Tuning a helical minibinder against a Massilia DUF4440 protein

The residue that stands out at this site is a phenylalanine on one of the target's strands, where the binder's second and fourth helices converge. The target is a DUF4440 domain-containing protein from Massilia, and its partner is an 88-residue minibinder. All structures and binding effects here are computed predictions, not measurements.

Target sequence: MRLALLYAEDASVLLPTGQTLRGRDAIAAYYSKLPAVKERDRRRIGPRKFFFFPPVVHATATASGRHGEKHSFLDILVQQSDGSFLFSFSSWTLR

Starting binder: KKKKKKKEEEKNSYLYYIALEMLDIFKEFKKFAKAILKAMKKGGGKIPDPIQKALNLYMPPVTDPSDVKKVIKLLDKNIEIVEDLLDS

Computed backbone of the complex, before any changes:
């Protein structure tokens, strides 16, 4: 629950299944049900590319799994009125 | 204390894993912002034109180093928040 505060209240997450989680509470609830990630299964995310067009930041990256699986990541951060950055949109897809 | 360290090595929260990735995003963005500030120092307060031309795909022109310094300071605050959340 506390880590969900890194998301904006109205944030969205697009899952690789096509399901969209809408709102901080739905995001927290979904992630709380997922199994822990074992160290060997942690994805190795490559260097991120940043696109900063205030108040919006896009961060994109790719990752490779143990068996050559490729994943694409997009995170959109929006600068808040107090200047802090919160996650407004996240997606993770198989390529 | 010793048992606490062992249990923390078995972190069973997907959210903890996501927060580690978010922390990396903030730290990498801070490195990007510092590189911009360094380029502006070389350009007498602005990004040199050849470098800005390459950067136009990623950001609009930045005219004031204080704007970049402000972003860095805000990212330091974001990083502190995430680190506190991970530690608690």
């Amino acid at each position: 629950m506390r880590l969900a505060l890194l998301y904006a209240e109205d944030a969205s997450v697009l899952l690789p299944t096509g399901q969209t989680l809408r709102g901080r509470d739905a995001i927290a609830a979904y992630y709380s049900k997922l199994p822990a990630v074992k160290e060997r299964d942690r994805r190795r995310i490559g260097p991120r590319k940043f696109f900063f067009f205030p108040p919006v930041v896009h961060a994109t990256a790719t990752a490779s799994g143990r068996h050559g699986e490729k994943h694409s990541f997009l995170d959109i951060l929006v600068q808040q009125s107090d200047g802090s950055f919160l996650f407004s949109f996240s997606s993770w897809t198989l390529r | 204390k010793k048992k606490k360290k062992k249990k923390e090595e078995e972190k069973n929260s997907y959210l903890y894993y996501i927060a580690l990735e978010m922390l990396d995003i903030f730290k990498e963005f801070k490195k990007f912002a510092k590189a911009i500030l360094k380029a502006m120092k070389k350009g007498g307060g602005k990004i040199p034109d050849p470098i800005q031309k390459a950067l136009n795909l990623y950001m609009p022109p930045v005219t004031d180093p204080s704007d970049v310094k402000k972003v860095i300071k805000l990212l330091d605050k974001n990083i502190e928040i995430v680190e506190d959340l991970l530690d608690s």

That phenylalanine is target Phe85, part of a hydrophobic surface with Phe50, Phe52, Leu77 and Phe87. Binder helix 2 crosses this surface and also reaches target Tyr31, Arg42, Arg43 and Arg48. Every edit is in the binder, and each mutant is made from and compared with the template, meaning the best design so far.

Mutant 1. Met59 to Ala, Leu75 to Ile and Asn78 to Tyr together have a strongly negative predicted effect. In the template, Leu75 and Asn78 of helix 4 rest on target Phe85, with Asn78 also hydrogen-bonding to its backbone, while loop residue Met59 is peripheral. The mutant has no reliable pose. A disturbed fit around target Phe85 is plausible, but the edits cannot be separated.

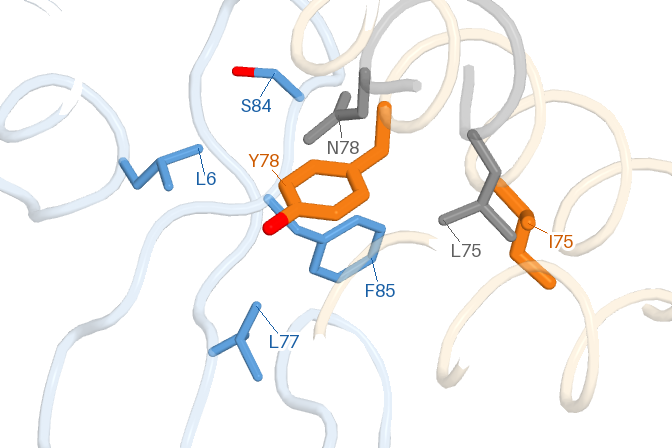
Asn78 to Tyr and Leu75 to Ile near target Leu77, Ser84 and Phe85, with old side chains gray, new ones orange and target residues blue. Dashes in these pictures mark polar contacts in a single prediction; only those that persist from model to model count as bonds in the text.

Mutant 2. With Ser13 to Asn, Met22 to Trp and Leu85 to Ala, the predicted effect is again very negative. Met22 normally nestles among target Leu6, Tyr7 and Phe87, Leu85 covers target Arg2 and Leu6, and Ser13 only grazes the surface. Tryptophan may be too bulky and alanine too small, though there is no trustworthy complex to check.

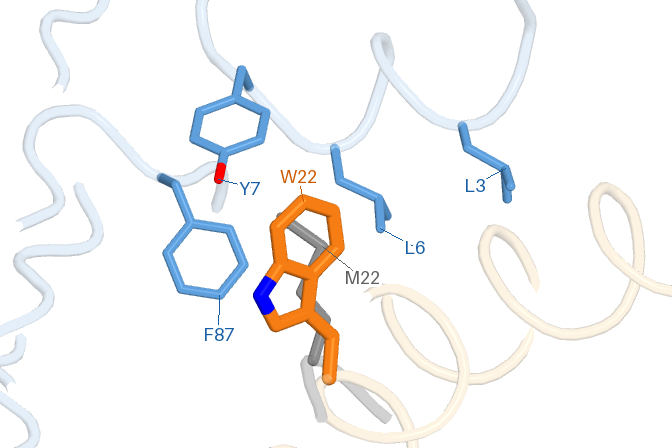
Met22 to Trp among target Leu3, Leu6, Tyr7 and Phe87.

Mutant 3. Glu21 to Ile, Leu57 to Ile and Asn78 to Gln give a negative prediction. Isoleucine cannot keep the salt bridge from Glu21 to target Arg43, and the longer glutamine may misplace the amide that meets the backbone of target Phe85. Leu57 has little contact to lose. The mutant's placement is uncertain, so these remain inferences.

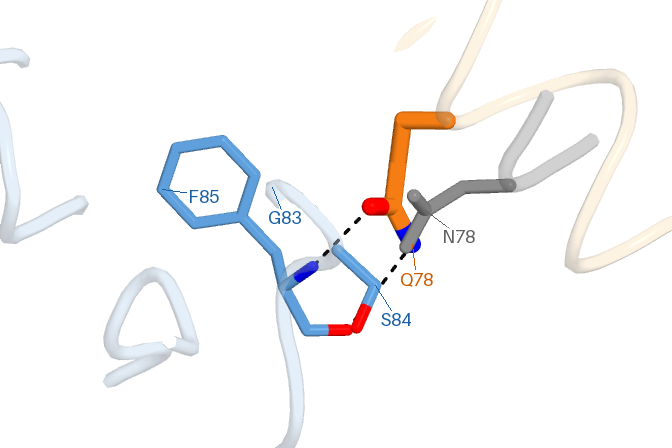
Asn78 to Gln beside target Gly83, Ser84 and Phe85.

Mutant 4. Asp24 to Phe, on its own, has a large negative predicted effect. This helix 2 aspartate only brushes target Arg48, and the mutant finds no convincing pose. Losing an acid near arginine may matter, but the contacts do not explain so large a change.

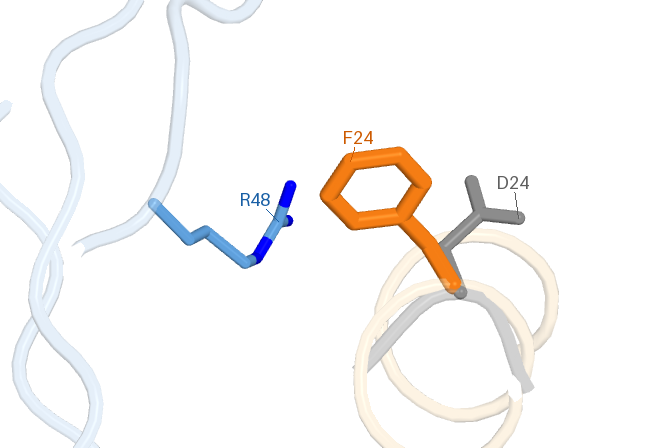
Asp24 to Phe next to target Arg48.

Mutant 5. For Tyr17 to Glu, the predicted effect is strongly positive, and this becomes the template. The helix 2 tyrosine lies against target Val37 and Arg42 and hydrogen-bonds to Arg43. Glutamate keeps the Arg42 contact and the bond to the Arg43 backbone, and its charge probably suits these arginines. Elsewhere, binder Glu10 gains a salt bridge to target Arg2 and contact with Leu3.

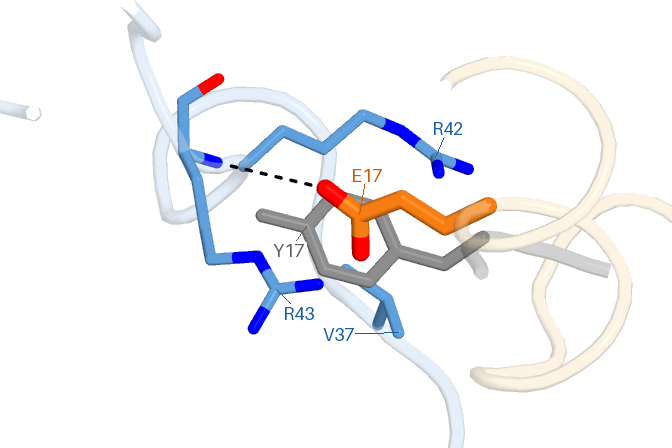
Tyr17 to Glu with target Val37, Arg42 and Arg43.

Mutant 6. Changing Asn56 to Asp is predicted to be strongly negative. The helix 3 asparagine hardly meets target Phe53, and aspartate makes no lasting contact. The binder shifts and its Glu10 leaves target Arg2 and Leu3, but nothing local accounts for the penalty.

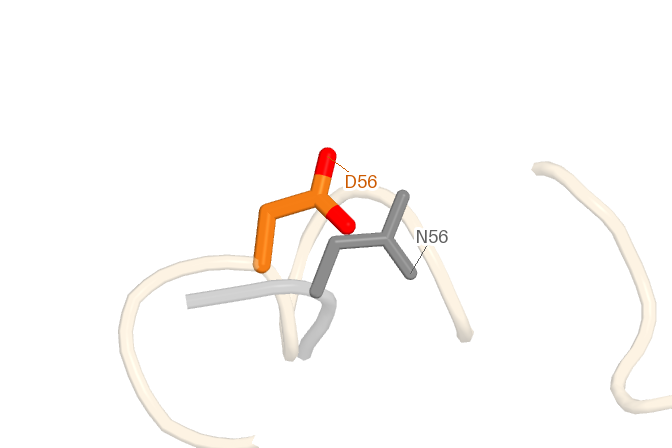
Asn56 to Asp, with no target residue close enough to draw.

Mutant 7. Glu21 to Tyr produces a very negative prediction. The glutamate pairs with target Arg43 and leans on Ile45, whereas the tyrosine mutant cannot be placed with confidence. Isoleucine here is also part of an unfavorable mutant, which suggests that this helix 2 position needs its charge.

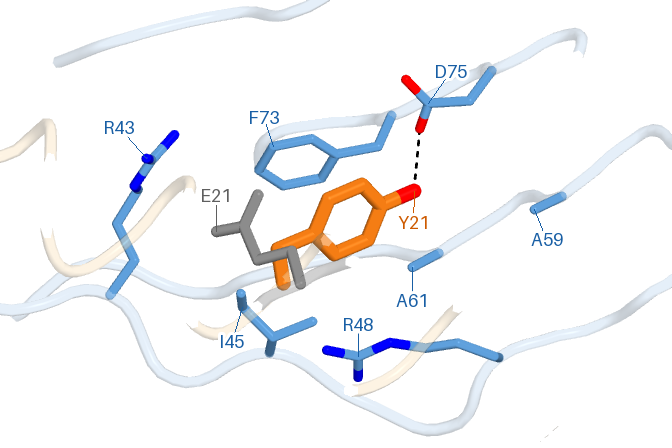
Glu21 to Tyr amid target Arg43, Ile45, Arg48 and Phe73.

Mutant 8. Leu15 to Phe, Ile25 to Leu and Pro60 to Val come out strongly negative in the prediction. In the template, Leu15 touches target Leu3 and Tyr31, Ile25 fits against target Arg48, Phe50, Ala59 and Asp75, and Pro60 meets target Phe53. No dependable pose results. All the replacements are hydrophobic, so shape or loop geometry may be at fault, with no single edit to blame.

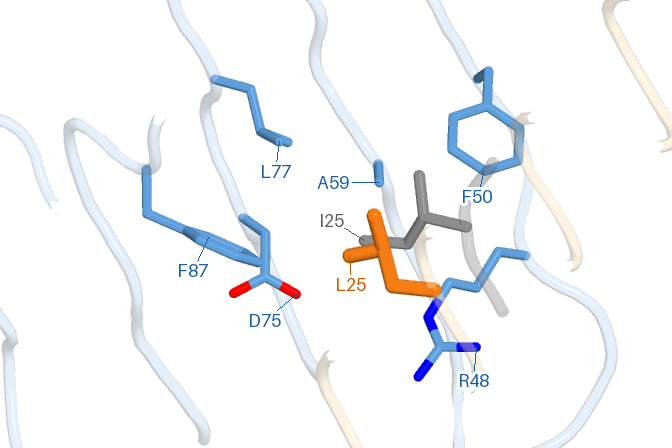
Ile25 to Leu near target Arg48, Phe50, Asp75 and Phe87.

Mutant 9. The predicted effect of Tyr58 to Gln is large and negative. Both versions of this helix 3 residue make a main-chain hydrogen bond with target Phe52, so that bond is not the explanation. The ring lies on target Phe51 in the starting model and may supply useful aromatic packing, although that contact is not steady in the template.

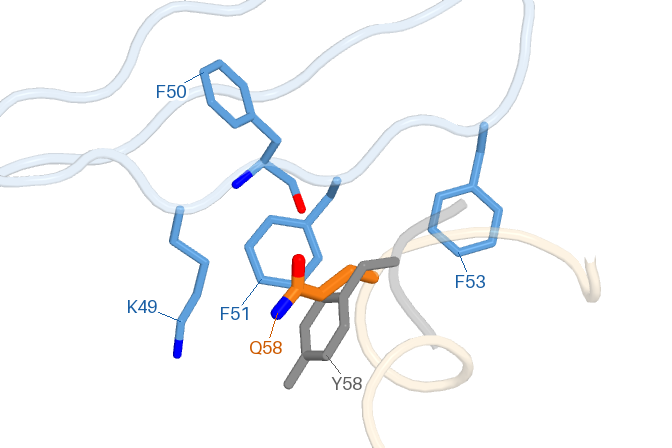
Tyr58 to Gln alongside target Phe50, Phe51 and Phe53.

Mutant 10. Tyr14 to Ala has a sharply negative predicted effect. At the start of helix 2, the tyrosine spans target Tyr31, Leu34 and Val37. Alanine reaches only Leu34 and the binder moves, suggesting that the large ring anchors this end of the helix.

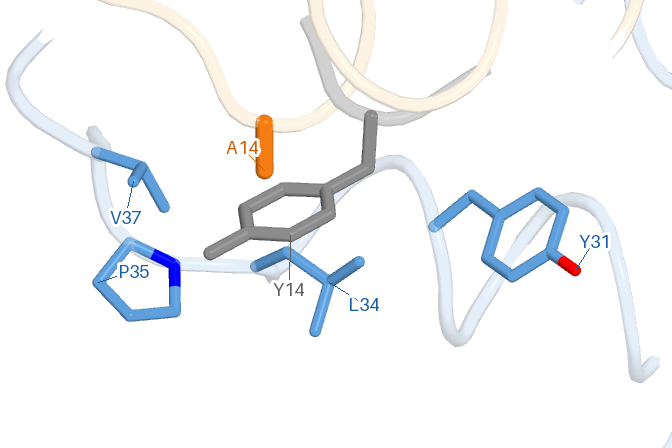
Tyr14 to Ala against target Tyr31, Leu34, Pro35 and Val37.

Mutant 11. Leu15 to Glu, Leu74 to Gly and Leu85 to Ile have a positive predicted effect, and all three enter the template. Glu15 keeps the contact with target Tyr31, trades Leu3 for Met1 and hydrogen-bonds to Ser32, which a leucine side chain cannot do. On helix 4, Gly74 gives up target Phe85, while Ile85 rests on target Arg2 and Leu3, leaving Leu6. The pose also changes, so the credit belongs to the combination. Binder Glu10 loses its salt bridge here too, so that pair appears dispensable.

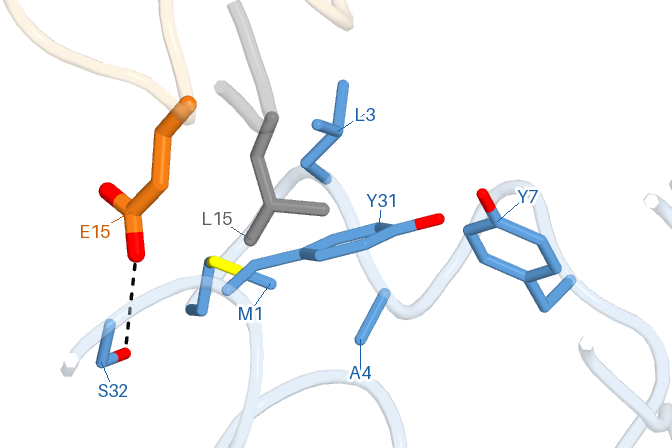
Leu15 to Glu near target Met1, Leu3, Tyr31 and Ser32.

Mutant 12. Glu9 to Gly leaves the prediction essentially unchanged and is not kept. Neither residue makes steady contact with the target from this spot on helix 1, which fits the neutral result.

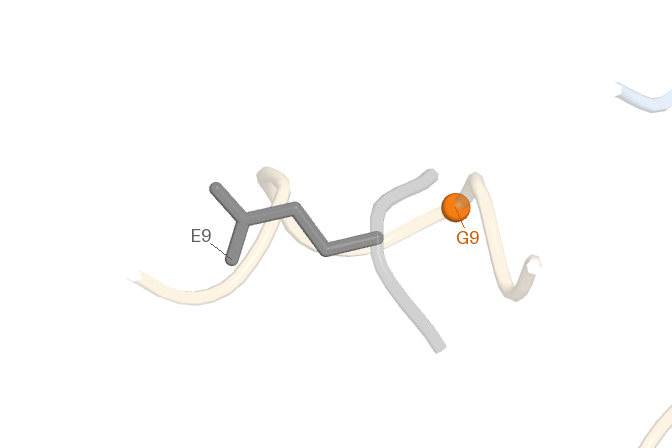
Glu9 to Gly, with the old binder laid onto the new pose and no target residue near enough to draw.

Mutant 13. Lys11 to Gly is positive in the prediction and joins the template. The loop lysine skims target Arg42, while glycine sits lightly by target Ala36, Val37 and Lys38. Removing a positive charge near basic residues may help, as may a more flexible turn, but no new favorable contact explains the gain.

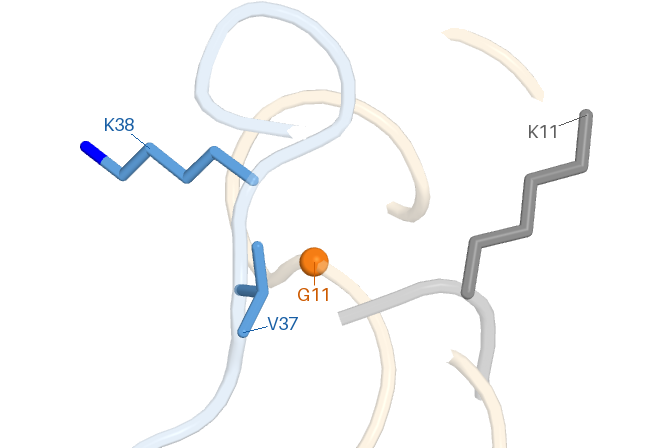
Lys11 to Gly by target Val37 and Lys38, with the old binder laid onto the new pose.

Mutant 14. Asn12 to Met has a roughly neutral predicted effect, so the template stays. This loop residue keeps its main-chain hydrogen bond to target Val37, and methionine adds packing against Val37 and Arg42. Meanwhile, binder Glu17 swaps its salt bridge from target Arg42 to Arg95, so gains and losses may cancel.

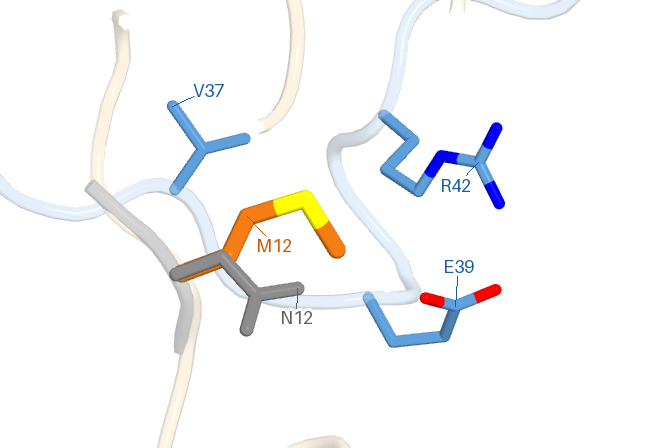
Asn12 to Met with target Val37, Glu39 and Arg42.

Mutant 15. Glu8 to Ala makes no real difference to the prediction and is left out. It removes a helix 1 acid that lies close to target Glu39. That repulsion apparently costs little, perhaps because water screens it.

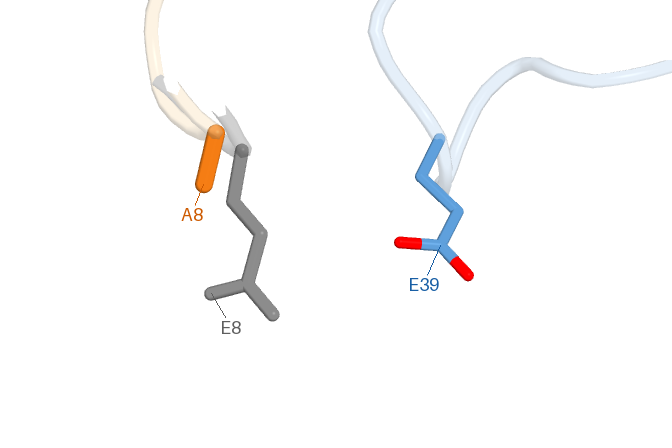
Glu8 to Ala opposite target Glu39.

Mutant 16. Combining Leu57 to Ile, Asn78 to Ser and Asp84 to Gln has a negative predicted effect. Serine still bonds to the backbone of target Phe85 but lacks asparagine's packing on Ser84 and Phe85. Binder Gln84 loses the aspartate's salt bridge to target Arg2, and position 57 remains marginal. Either loss on helix 4 could contribute.

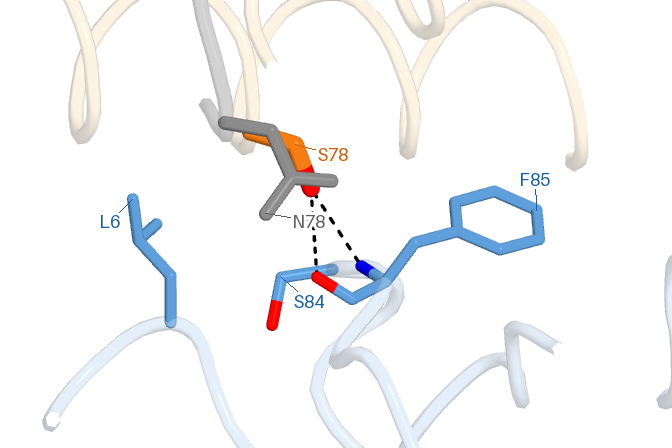
Asn78 to Ser near target Leu6, Ser84 and Phe85.

Mutant 17. For Ala19 to Arg, the prediction is strongly negative. Arginine makes fuller contact with target Leu3 than the helix 2 alanine does, yet binder Glu15 loses target Met1 and binder Asp84 loses its pairing with target Arg2. A long cation may crowd this corner or repel that arginine.

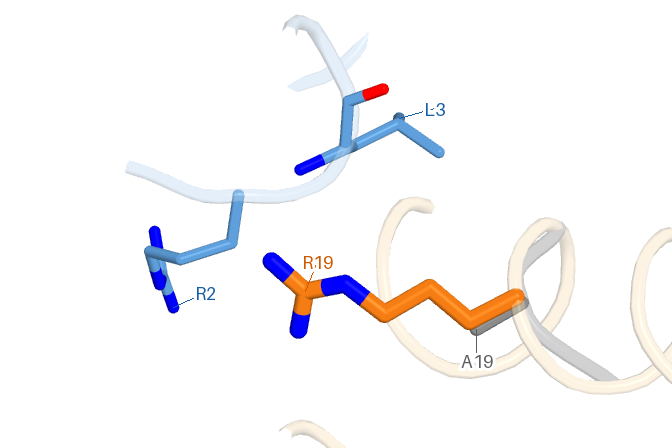
Ala19 to Arg beside target Arg2 and Leu3.

Mutant 18. Phe29 to Trp, Met59 to Asn and Asn78 to Arg add up to a negative predicted effect. Tryptophan touches the same target residues as phenylalanine: Phe50, Phe52, Val57 and Phe85. Arg78 bonds to target Ser84 but abandons Phe85, and the Asn59 backbone reaches target Gln79. Binder Tyr58 also loses its hold on target Phe51 and Phe52. The lost backbone bonds may outweigh the new ones, though no edit is isolated.

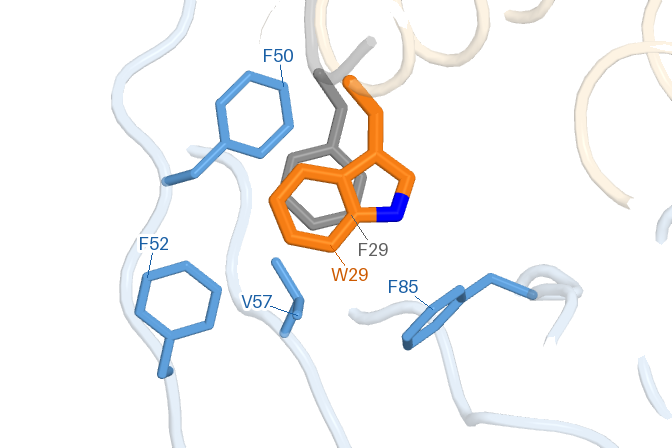
Phe29 to Trp among target Phe50, Phe52, Val57 and Phe85.

The best design overall is mutant 13, which carries Lys11 to Gly, Leu15 to Glu, Tyr17 to Glu, Leu74 to Gly and Leu85 to Ile. Relative to the start, the predicted effect is strongly positive, and the interface is modelled with confidence.

Final binder: KKKKKKKEEEGNSYEYEIALEMLDIFKEFKKFAKAILKAMKKGGGKIPDPIQKALNLYMPPVTDPSDVKKVIKGLDKNIEIVEDILDS

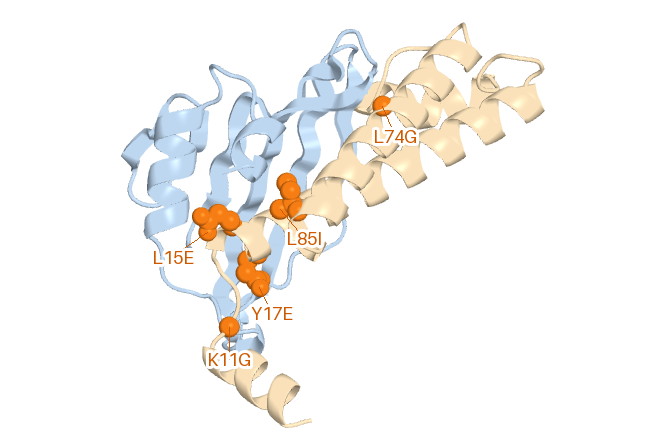
The whole final complex, with the target pale blue, the binder pale orange and side chains that differ from the start as orange spheres.

The predictions favor a binder whose helix 2 combines hydrophobic packing with well-placed acids. Tyr14 supplies a large ring against target Tyr31 and Leu34, while Ile18, Met22, Ile25, Phe26 and Phe29 form a nonpolar stripe running from target Leu3 to the phenylalanine cluster. Glu17, Glu21 and Glu28 pair with target Arg42, Arg43 and Arg48, respectively. Of these positions, single edits support 14, 17 and 21; the others rest on contacts or combined edits.

Beyond that helix, the models favor keeping Tyr58 against target Phe51, Leu75 and Asn78 on target Phe85, and Asp84 near target Arg2, with glycine in the binder's loop at 11. They disfavor aromatic replacements for the acids at binder positions 21 and 24, arginine at 19, aspartate at 56, and removal of the rings at 14 and 58. The edits tried at 8, 9 and 12 make little difference to predicted binding.